Biochemist: The target is gamma-interferon-inducible lysosomal thiol reductase from Carassius auratus.

Target sequence: MFVNSCKYPPSQWCDSRDIAAQCGVLEQCMKFNASPVTVSLYYESLCPGCREFLVSQLVPTFIMLSDIMNIELVPYGNAQEKDDQGNYTFICQHGEDECRGNMIETCLLKALGPKAIPVIFCMESGADVLKAAQPCLGVYFPDTTWDSVMKCVTGDEGNKLMHQNALKTNALKPPHEYVPWITINGEHTDDLQDKATNSLFNLVCSLYKGEKPAACGQGLKKRTNSYCMN

Starting binder: GKKLTPKSERWVQEKYELKKEFKKWQKKYIKAVYEAHDKEKAGDKKEAKRLRELAKLIKFYLPILLILDVEIPQI

The predicted pose of the binder on its target:
């Protein structure tokens, strides 16, 4: 659609913000051209802190800011791995159910890529992560069979995928000291961890170097501490 | 020591009430998820679909309660 004030040929419409606005194509041109902020969560499926961060910070932030951020989920956390000639066994901090949850979420990530995120959010929202997995898959991907996910979970594919998560987690610099362990664009510092757990939304908005989505400025209530009258 | 007494207490209480409301909606979310699964198994595909759409709607609104720092209405 052309506006009366547009004096430029279409090949120039994205050359500047002013030109794009005059020609009515600002949103089409300014679709978040800077590198997205990559938020990686190294976690384990039954850790209460991991679950709380994922459900109350990470996924809600992603819903609002998906145009300027990427999520990487690495299920493994404080697990241990035993290598038996390329066939791996895992010992998980919260027992075998945590290993199973880690494996299910890993296989969902392999099968669905970023589309697994709503399913994982659903699982982590309930009281029983494992019991929720099939119902959660059914909500978001009714055409993806539970059996196909479980073939990965119980087979060689899942075993090798979890080994890759172990390698990624063990390669962290600095080495992780707790979970949830958050990296921003590959970097972990105490300051970044604190800011991410306090408000991941604000952190991502502040770090994005391009034109921010409206959500970063829209409706943000200026934080004023509430006072009790004496 | 720190001088964060009365202001800190109210701010902490407001965060706590927001967290309680968020958890109440999480319970409604997961209940709809489980009920949809049960209705699907029972062959009631219309109700399963309705419950799945309800679950998606609840998930869509959860960020409003946490990220935009909106006050929860008193009932």
């Amino acid at each position: 659609m052309f506006v009366n004030s547009c004096k430029y040929p279409p090949s120039q419409w994205c050359d500047s913000r002013d030109i794009a606005a005059q020609c009515g194509v600002l949103e089409q041109c300014m679709k978040f051209n800077a590198s997205p902020v990559t938020v990686s969560l190294y976690y384990e499926s039954l850790c209460p802190g991991c679950r709380e961060f994922l459900v109350s910070q990470l996924v809600p932030t992603f819903i609002m800011l998906s145009d300027i951020m990427n999520i990487e989920l690495v299920p493994y956390g404080n697990a241990q791995e035993k290598d038996d000639q390329g066939n791996y066994t895992f010992i998980c901090q919260h027992g075998e159910d945590e290993c199973r949850g880690n494996m299910i979420e890993t296989c969902l990530l392999k099968a669905l890529g970023p589309k697994a995120i709503p399913v994982i959010f659903c699982m982590e929202s309930g009281a029983d992560v494992l019991k929720a997995a099939q119902p959660c898959l059914g909500v978001y991907f009714p055409d993806t069979t539970w059996d196909s996910v479980m073939k990965c979970v119980t087979g060689d594919e899942g075993n090798k995928l979890m080994h890759q998560n172990a390698l990624k987690t063990n390669a962290l610099k600095p080495p992780h000291e707790y979970v949830p362990w958050i990296t921003i664009n590959g970097e972990h510092t105490d300051d970044l961890q604190d800011k991410a757990t306090n408000s991941l939304f604000n952190l991502v908005c502040s770090l994005y170097k391009g034109e921010k989505p409206a959500a970063c400025g829209q409706g943000l209530k200026k934080r004023t501490n509430s006072y009790c009258m004496n | 020591g720190k001088k964060l007494t009365p202001k800190s207490e109210r701010w902490v209480q407001e965060k706590y009430e927001l967290k309680k409301e968020f958890k109440k909606w999480q319970k409604k979310y997961i209940k709809a998820v489980y009920e949809a699964h049960d209705k699907e198994k029972a062959g009631d595909k219309k109700e399963a679909k309705r419950l799945r759409e309800l679950a998606k709607l609840i998930k869509f609104y959860l960020p409003i309660l946490l990220i935009l720092d909106v006050e929860i209405p008193q009932i």

Structural biologist: All structures and binding effects here are computed rather than measured.

Biochemist: In the first trial, how would you describe the impact of glutamine in place of the binder's Glu14 and tryptophan in place of Tyr34?

Structural biologist: Negative for predicted binding, so the starting design remains the parent. Neither version docks reliably, leaving no contacts to explain why.

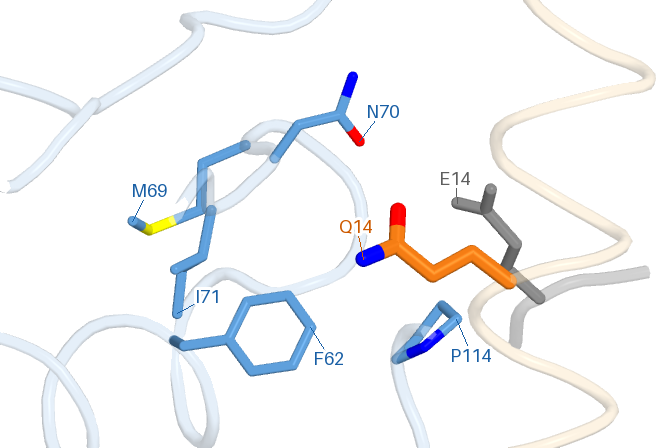
Glutamine (orange) replaces Glu14 (gray, old binder overlaid on the new pose), with target residues including Phe62, Met69 and Asn70 in blue. Here and below, any dashes link polar atoms that lie close in one sampled model; the discussion ignores those that don't recur across predictions.

Biochemist: True or false: glutamates in place of Lys7 and Ser8, leucine in place of Lys59 and tyrosine in place of Ile67 weaken binding.

Structural biologist: False, predicted binding becomes far stronger, and this is the new parent. The binder now settles into a defined position, with Leu59 against target Ile63, Phe121 and Tyr140, and Tyr67 against target Gln218. The glutamates make no lasting contact. Leucine plausibly suits that hydrophobic patch better than charged lysine, though no mutation is isolated.

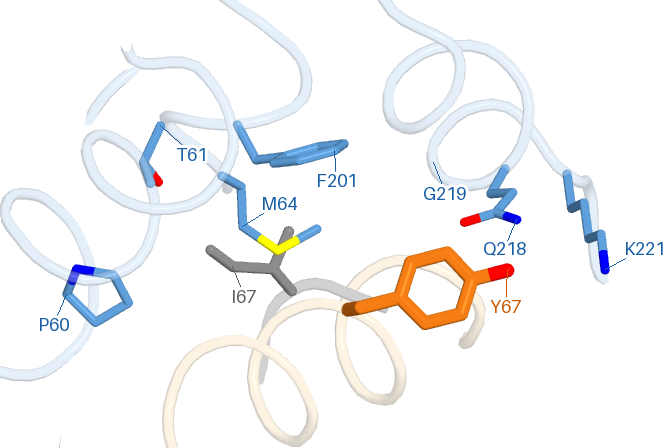
Tyrosine replaces Ile67, with target Met64, Phe201 and Gln218.

Biochemist: Suppose we put valine in place of Phe22 and isoleucine in place of Arg52. An upgrade?

Structural biologist: No, a large predicted downgrade. Phe22 rests on target Val55, Ser56 and Pro60, which the smaller valine leaves behind, while position 52 keeps touching target Val139. The binder also shifts. I suspect the missing ring, though either mutation could contribute.

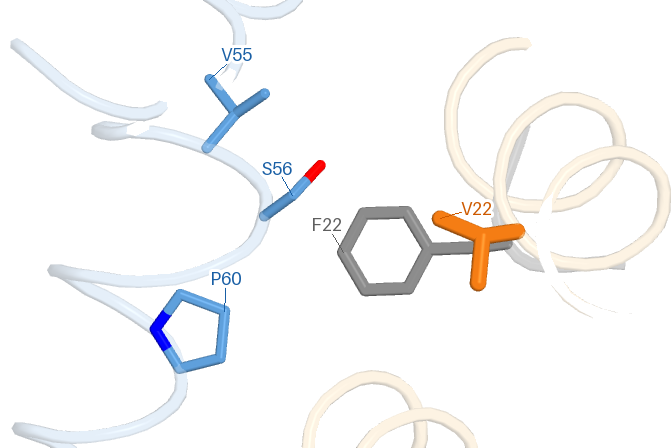
Valine replaces Phe22, with target Val55, Ser56 and Pro60.

Biochemist: Could lysine in place of Trp11, leucine in place of Tyr29, phenylalanine in place of Leu66 and alanine in place of Tyr67 weaken the interaction?

Structural biologist: Yes, probably, though the prediction leaves some doubt. Position 11 lets go of target Arg223 and Tyr227. Leu29 keeps only target Phe121 and lacks tyrosine's hydroxyl for hydrogen bonding to target Tyr140. In the shifted complex, Phe66 adds target Met64 and Phe201, and Ala67 trades target Gln218 for Met64, apparently without compensating.

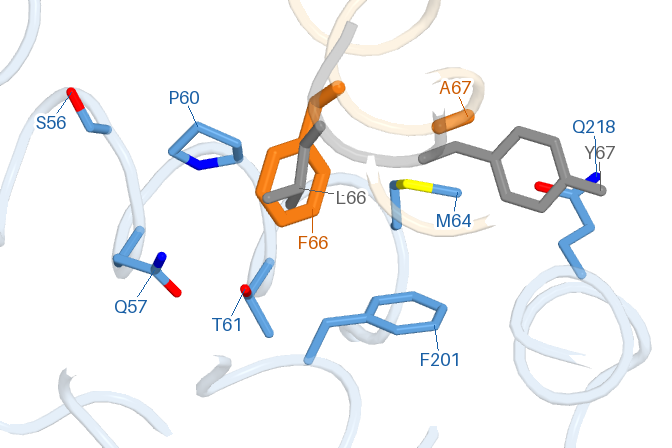
Phenylalanine and alanine replace Leu66 and Tyr67, with target Met64, Phe201 and Gln218.

Biochemist: Is binding preserved with lysine in place of Trp11, arginine in place of His37, phenylalanine in place of Leu59 and glutamate in place of Gln74?

Structural biologist: No, it's predicted to fall sharply. The variant has no reliable placement, so I can't assign blame. Three of the replaced residues lie against the target in the parent, including His37 on target Gln134 and Pro135.

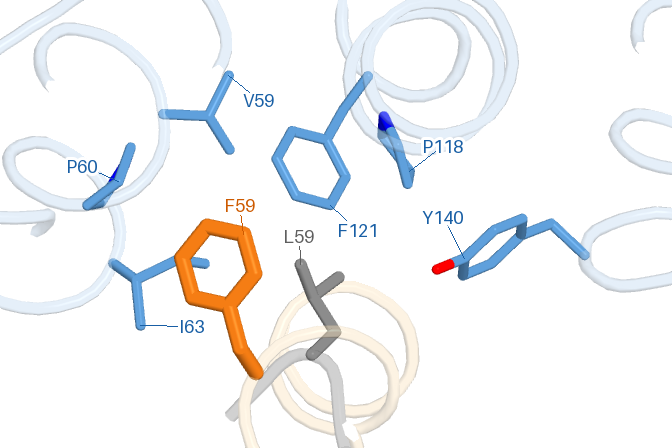
Phenylalanine replaces Leu59, with target Ile63, Phe121 and Tyr140.

Biochemist: Where does asparagine in place of Ile30, with glutamate in place of Pro73, land relative to the parent?

Structural biologist: On par, as modelled, so the parent stays. Position 30 exchanges packing against target Gly126 for hydrogen bonding to target Ser125, perhaps an even trade. Glu73, in a binder loop, only grazes the target.

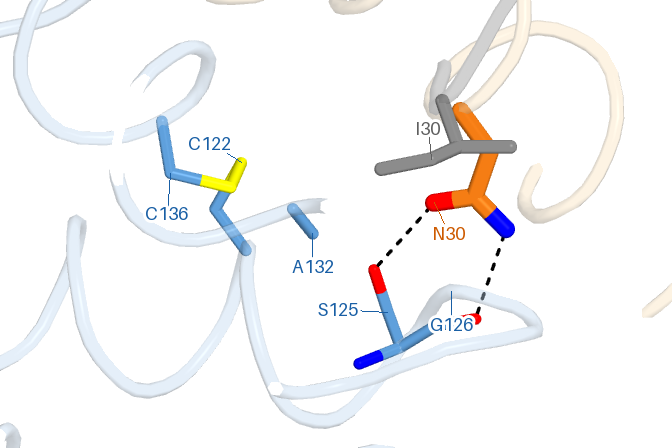
Asparagine replaces Ile30, with target Ser125 and Gly126.

Biochemist: What's the impact of leucine in place of Ile30, valine in place of Tyr34, methionine in place of Leu59 and leucine in place of Tyr67?

Structural biologist: Negative, by the prediction. The binder shifts, and Leu30, Met59 and Leu67 all find packing partners. Val34, however, loses tyrosine's hold on target Lys131, Ala132 and Pro135. Its short reach and poorer fit in a helix may contribute.

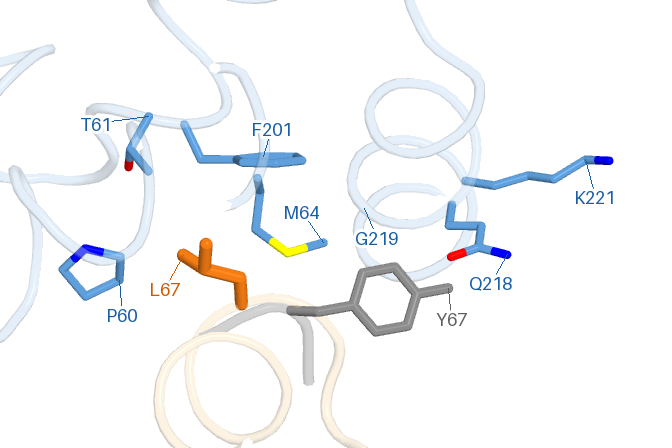
Leucine replaces Tyr67, with target Pro60, Met64 and Phe201.

Biochemist: True or false: aspartates in place of Tyr67 and Ile72 make a weaker binder.

Structural biologist: False; predicted binding barely changes, and the parent stays. As the binder repositions, residue 67 swaps packing against target Gln218 for a salt bridge with target Arg223, so a ring seems dispensable there. Position 72 stays clear of the target.

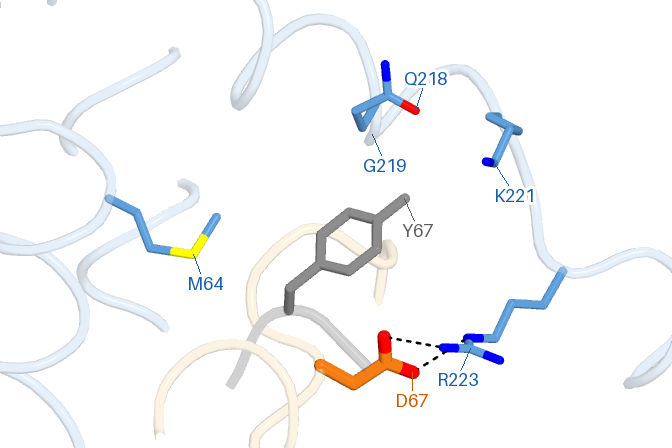
Aspartate replaces Tyr67, with target Gln218 and Arg223.

Biochemist: Suppose we put alanine in place of Val70 and lysine in place of Glu71. Would that be an upgrade?

Structural biologist: Yes, a predicted upgrade, and the new parent. Ala70 retains contact with target Phe201, and its backbone gains a hydrogen bond to target Asn202. Where Glu71 only brushes the surface, Lys71 hydrogen bonds to the target backbone at Ala215 and Gln218. Lysine can donate to carbonyls, unlike glutamate, which may help, though the two mutations aren't separated.

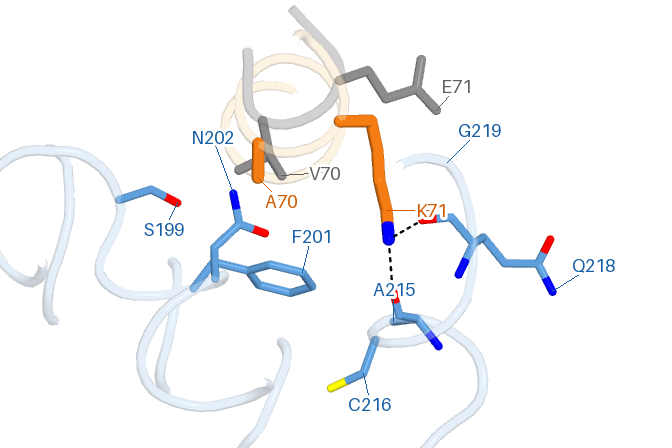
Alanine and lysine replace Val70 and Glu71, with target Phe201, Asn202, Ala215 and Gln218.

Biochemist: Could tyrosines in place of Ala70 and Ile72 weaken the interaction?

Structural biologist: Yes, they're expected to. Tyr70 adds hydrogen bonds to target Ser56, Gln57 and Thr61, and Tyr72 meets target Leu220. But binder Phe22 loses target Ser56 and Pro60, suggesting that the added bulk disturbs packing elsewhere.

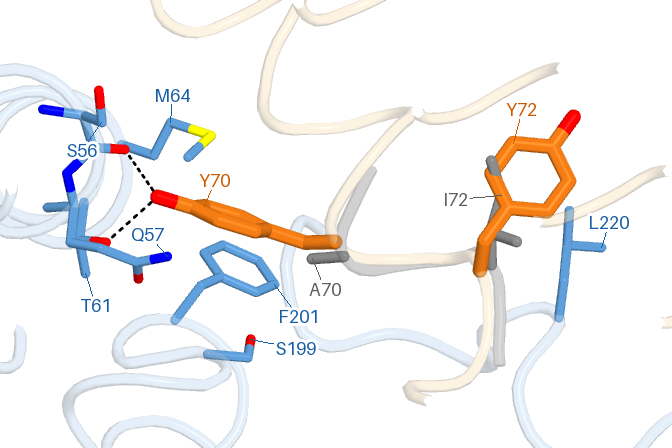
Tyrosines replace Ala70 and Ile72, with target Thr61, Phe201 and Leu220.

Biochemist: Is binding preserved with histidine in place of Gln26 and valine in place of Leu62?

Structural biologist: No, predicted binding is reduced. His26 keeps target Val55 and adds a hydrogen bond to target Ser125, but position 62 leaves target Phe121 for Pro60 and Ile63. Binder Phe22, Tyr29 and Leu59 also lose some packing, which may outweigh the new bond.

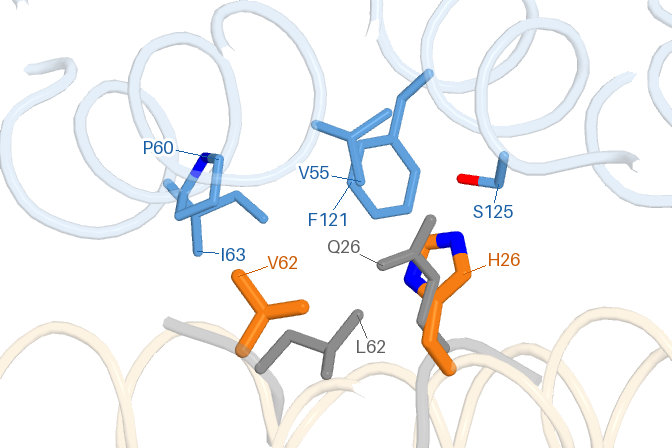
Histidine and valine replace Gln26 and Leu62, with target Val55, Phe121 and Ser125.

Biochemist: Where does phenylalanine in place of Leu59, with proline in place of Leu66, land?

Structural biologist: On par in the prediction, so neither carries forward. Phe59 keeps leucine's partners and adds target Val59 and Pro118. Pro66 keeps target Pro60 but loses Gln57 and Thr61, and proline tends to strain helices. Gain and loss may cancel. Evidently Phe59 can be tolerated, despite the fifth trial.

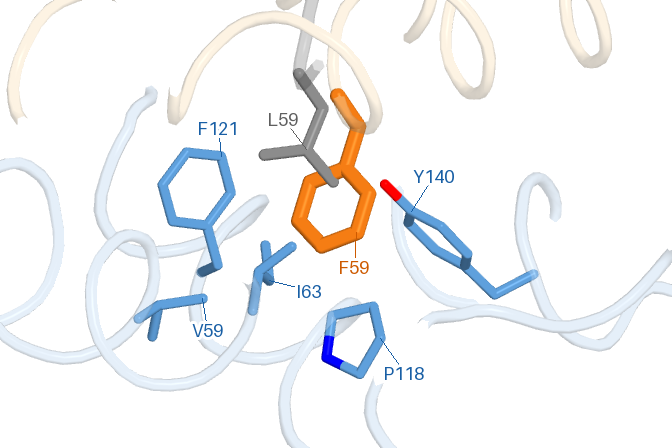
Phenylalanine replaces Leu59, with target Val59, Pro118 and Phe121.

Biochemist: How would you describe the impact of asparagines in place of Leu66 and Ala70?

Structural biologist: Negligible for predicted binding, so the parent stands. Asn66 touches only target Pro60, while Asn70 adds a hydrogen bond to target Ser199, possibly offsetting the lost packing.

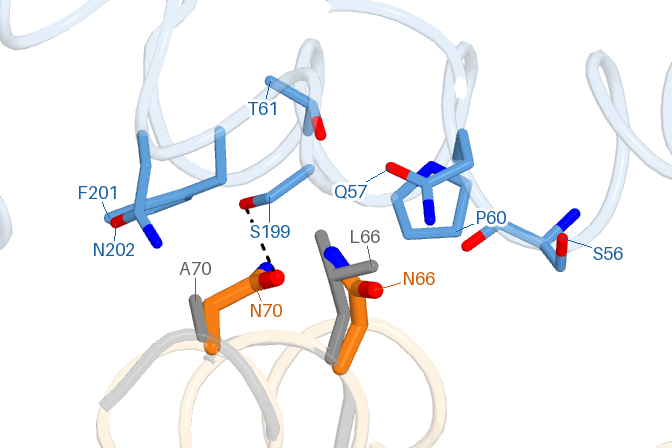
Asparagines replace Leu66 and Ala70, with target Pro60, Ser199 and Phe201.

Biochemist: True or false: methionine in place of Ile30 and alanine in place of Pro63 weaken binding.

Structural biologist: False, it's predicted to strengthen, making this the parent. Ile30 touches only target Gly126, whereas the longer, flexible methionine also reaches target Cys122 and Ser125. Ala63 keeps proline's contacts with target Pro60, Ile63 and Met64, and may steady the binder's second helix. Either could explain the gain.

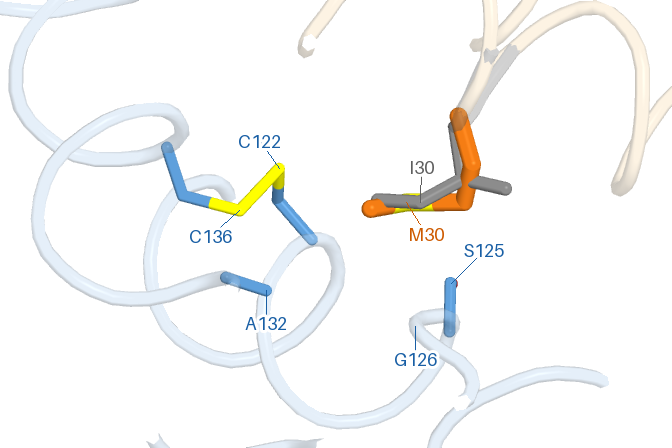
Methionine replaces Ile30, with target Cys122, Ser125 and Gly126.

Biochemist: Suppose we put leucines in place of Phe22 and Lys56. An upgrade?

Structural biologist: No, a steep predicted downgrade. Leu22 loses target Val55, Ser56 and Pro60, just as valine does, and Leu56 keeps target Tyr140 but loses Val139. Hydrophobicity alone seems insufficient at position 22, although both trials there also remove a positively charged binder side chain beside target Val139.

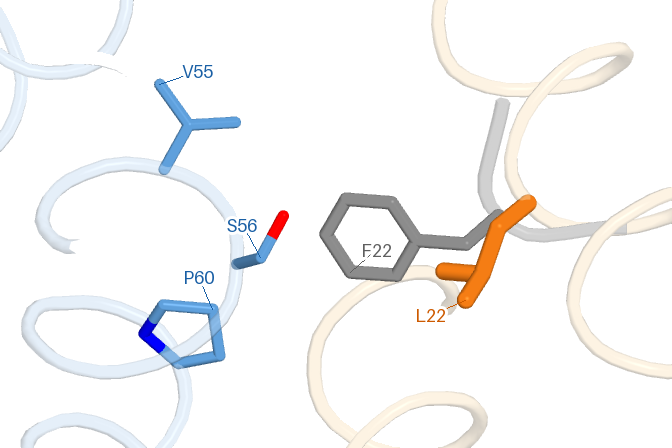
Leucine replaces Phe22, with target Val55, Ser56 and Pro60.

Biochemist: Which design comes out best overall?

Structural biologist: The current parent, predicted to bind far better than the start. It carries the mutations to Glu7, Glu8, Met30, Leu59, Ala63, Tyr67, Ala70 and Lys71.

Its sequence: GKKLTPEEERWVQEKYELKKEFKKWQKKYMKAVYEAHDKEKAGDKKEAKRLRELAKLILFYLAILLYLDAKIPQI

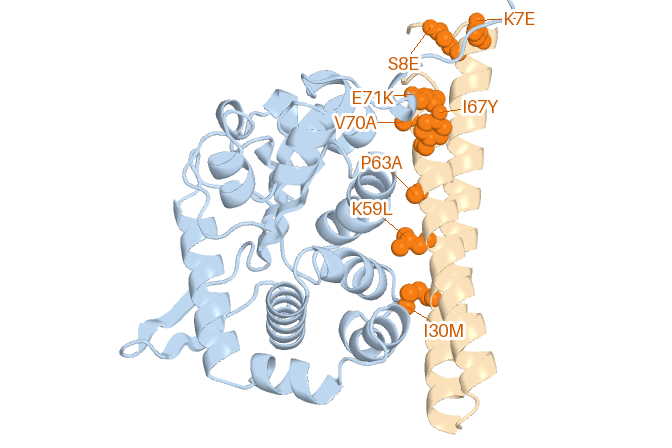
The final complex, with the target pale blue, the binder pale orange and side chains that differ from the start as orange spheres.

Biochemist: So what does this target want from a binder?

Structural biologist: The predictions favor broad, mostly hydrophobic packing from two helices. On the binder's first, that means aromatics: Phe22 on target Val55 and Pro60, Tyr29 hydrogen bonding to target Tyr140, and Tyr34, alongside Val33 and His37, on target Pro135. Flexible Met30 covers target Cys122 and Ser125.

On the second, they favor sizeable hydrophobics at 59 and 62 against target Phe121, small residues at 63 and 70, long Arg52 and Lys56 over target Val139, and Lys71 reaching the target backbone. Binder Leu66 and Tyr67 meet target Phe201 but appear more adaptable.

Because the mutations come in groups, the cautions are inferences: avoid shrinking binder positions 22, 34, 62 and probably 29, placing lysine at 59, or adding bulky rings at 70 and 72. Extra hydrogen bonds don't reliably repay lost packing.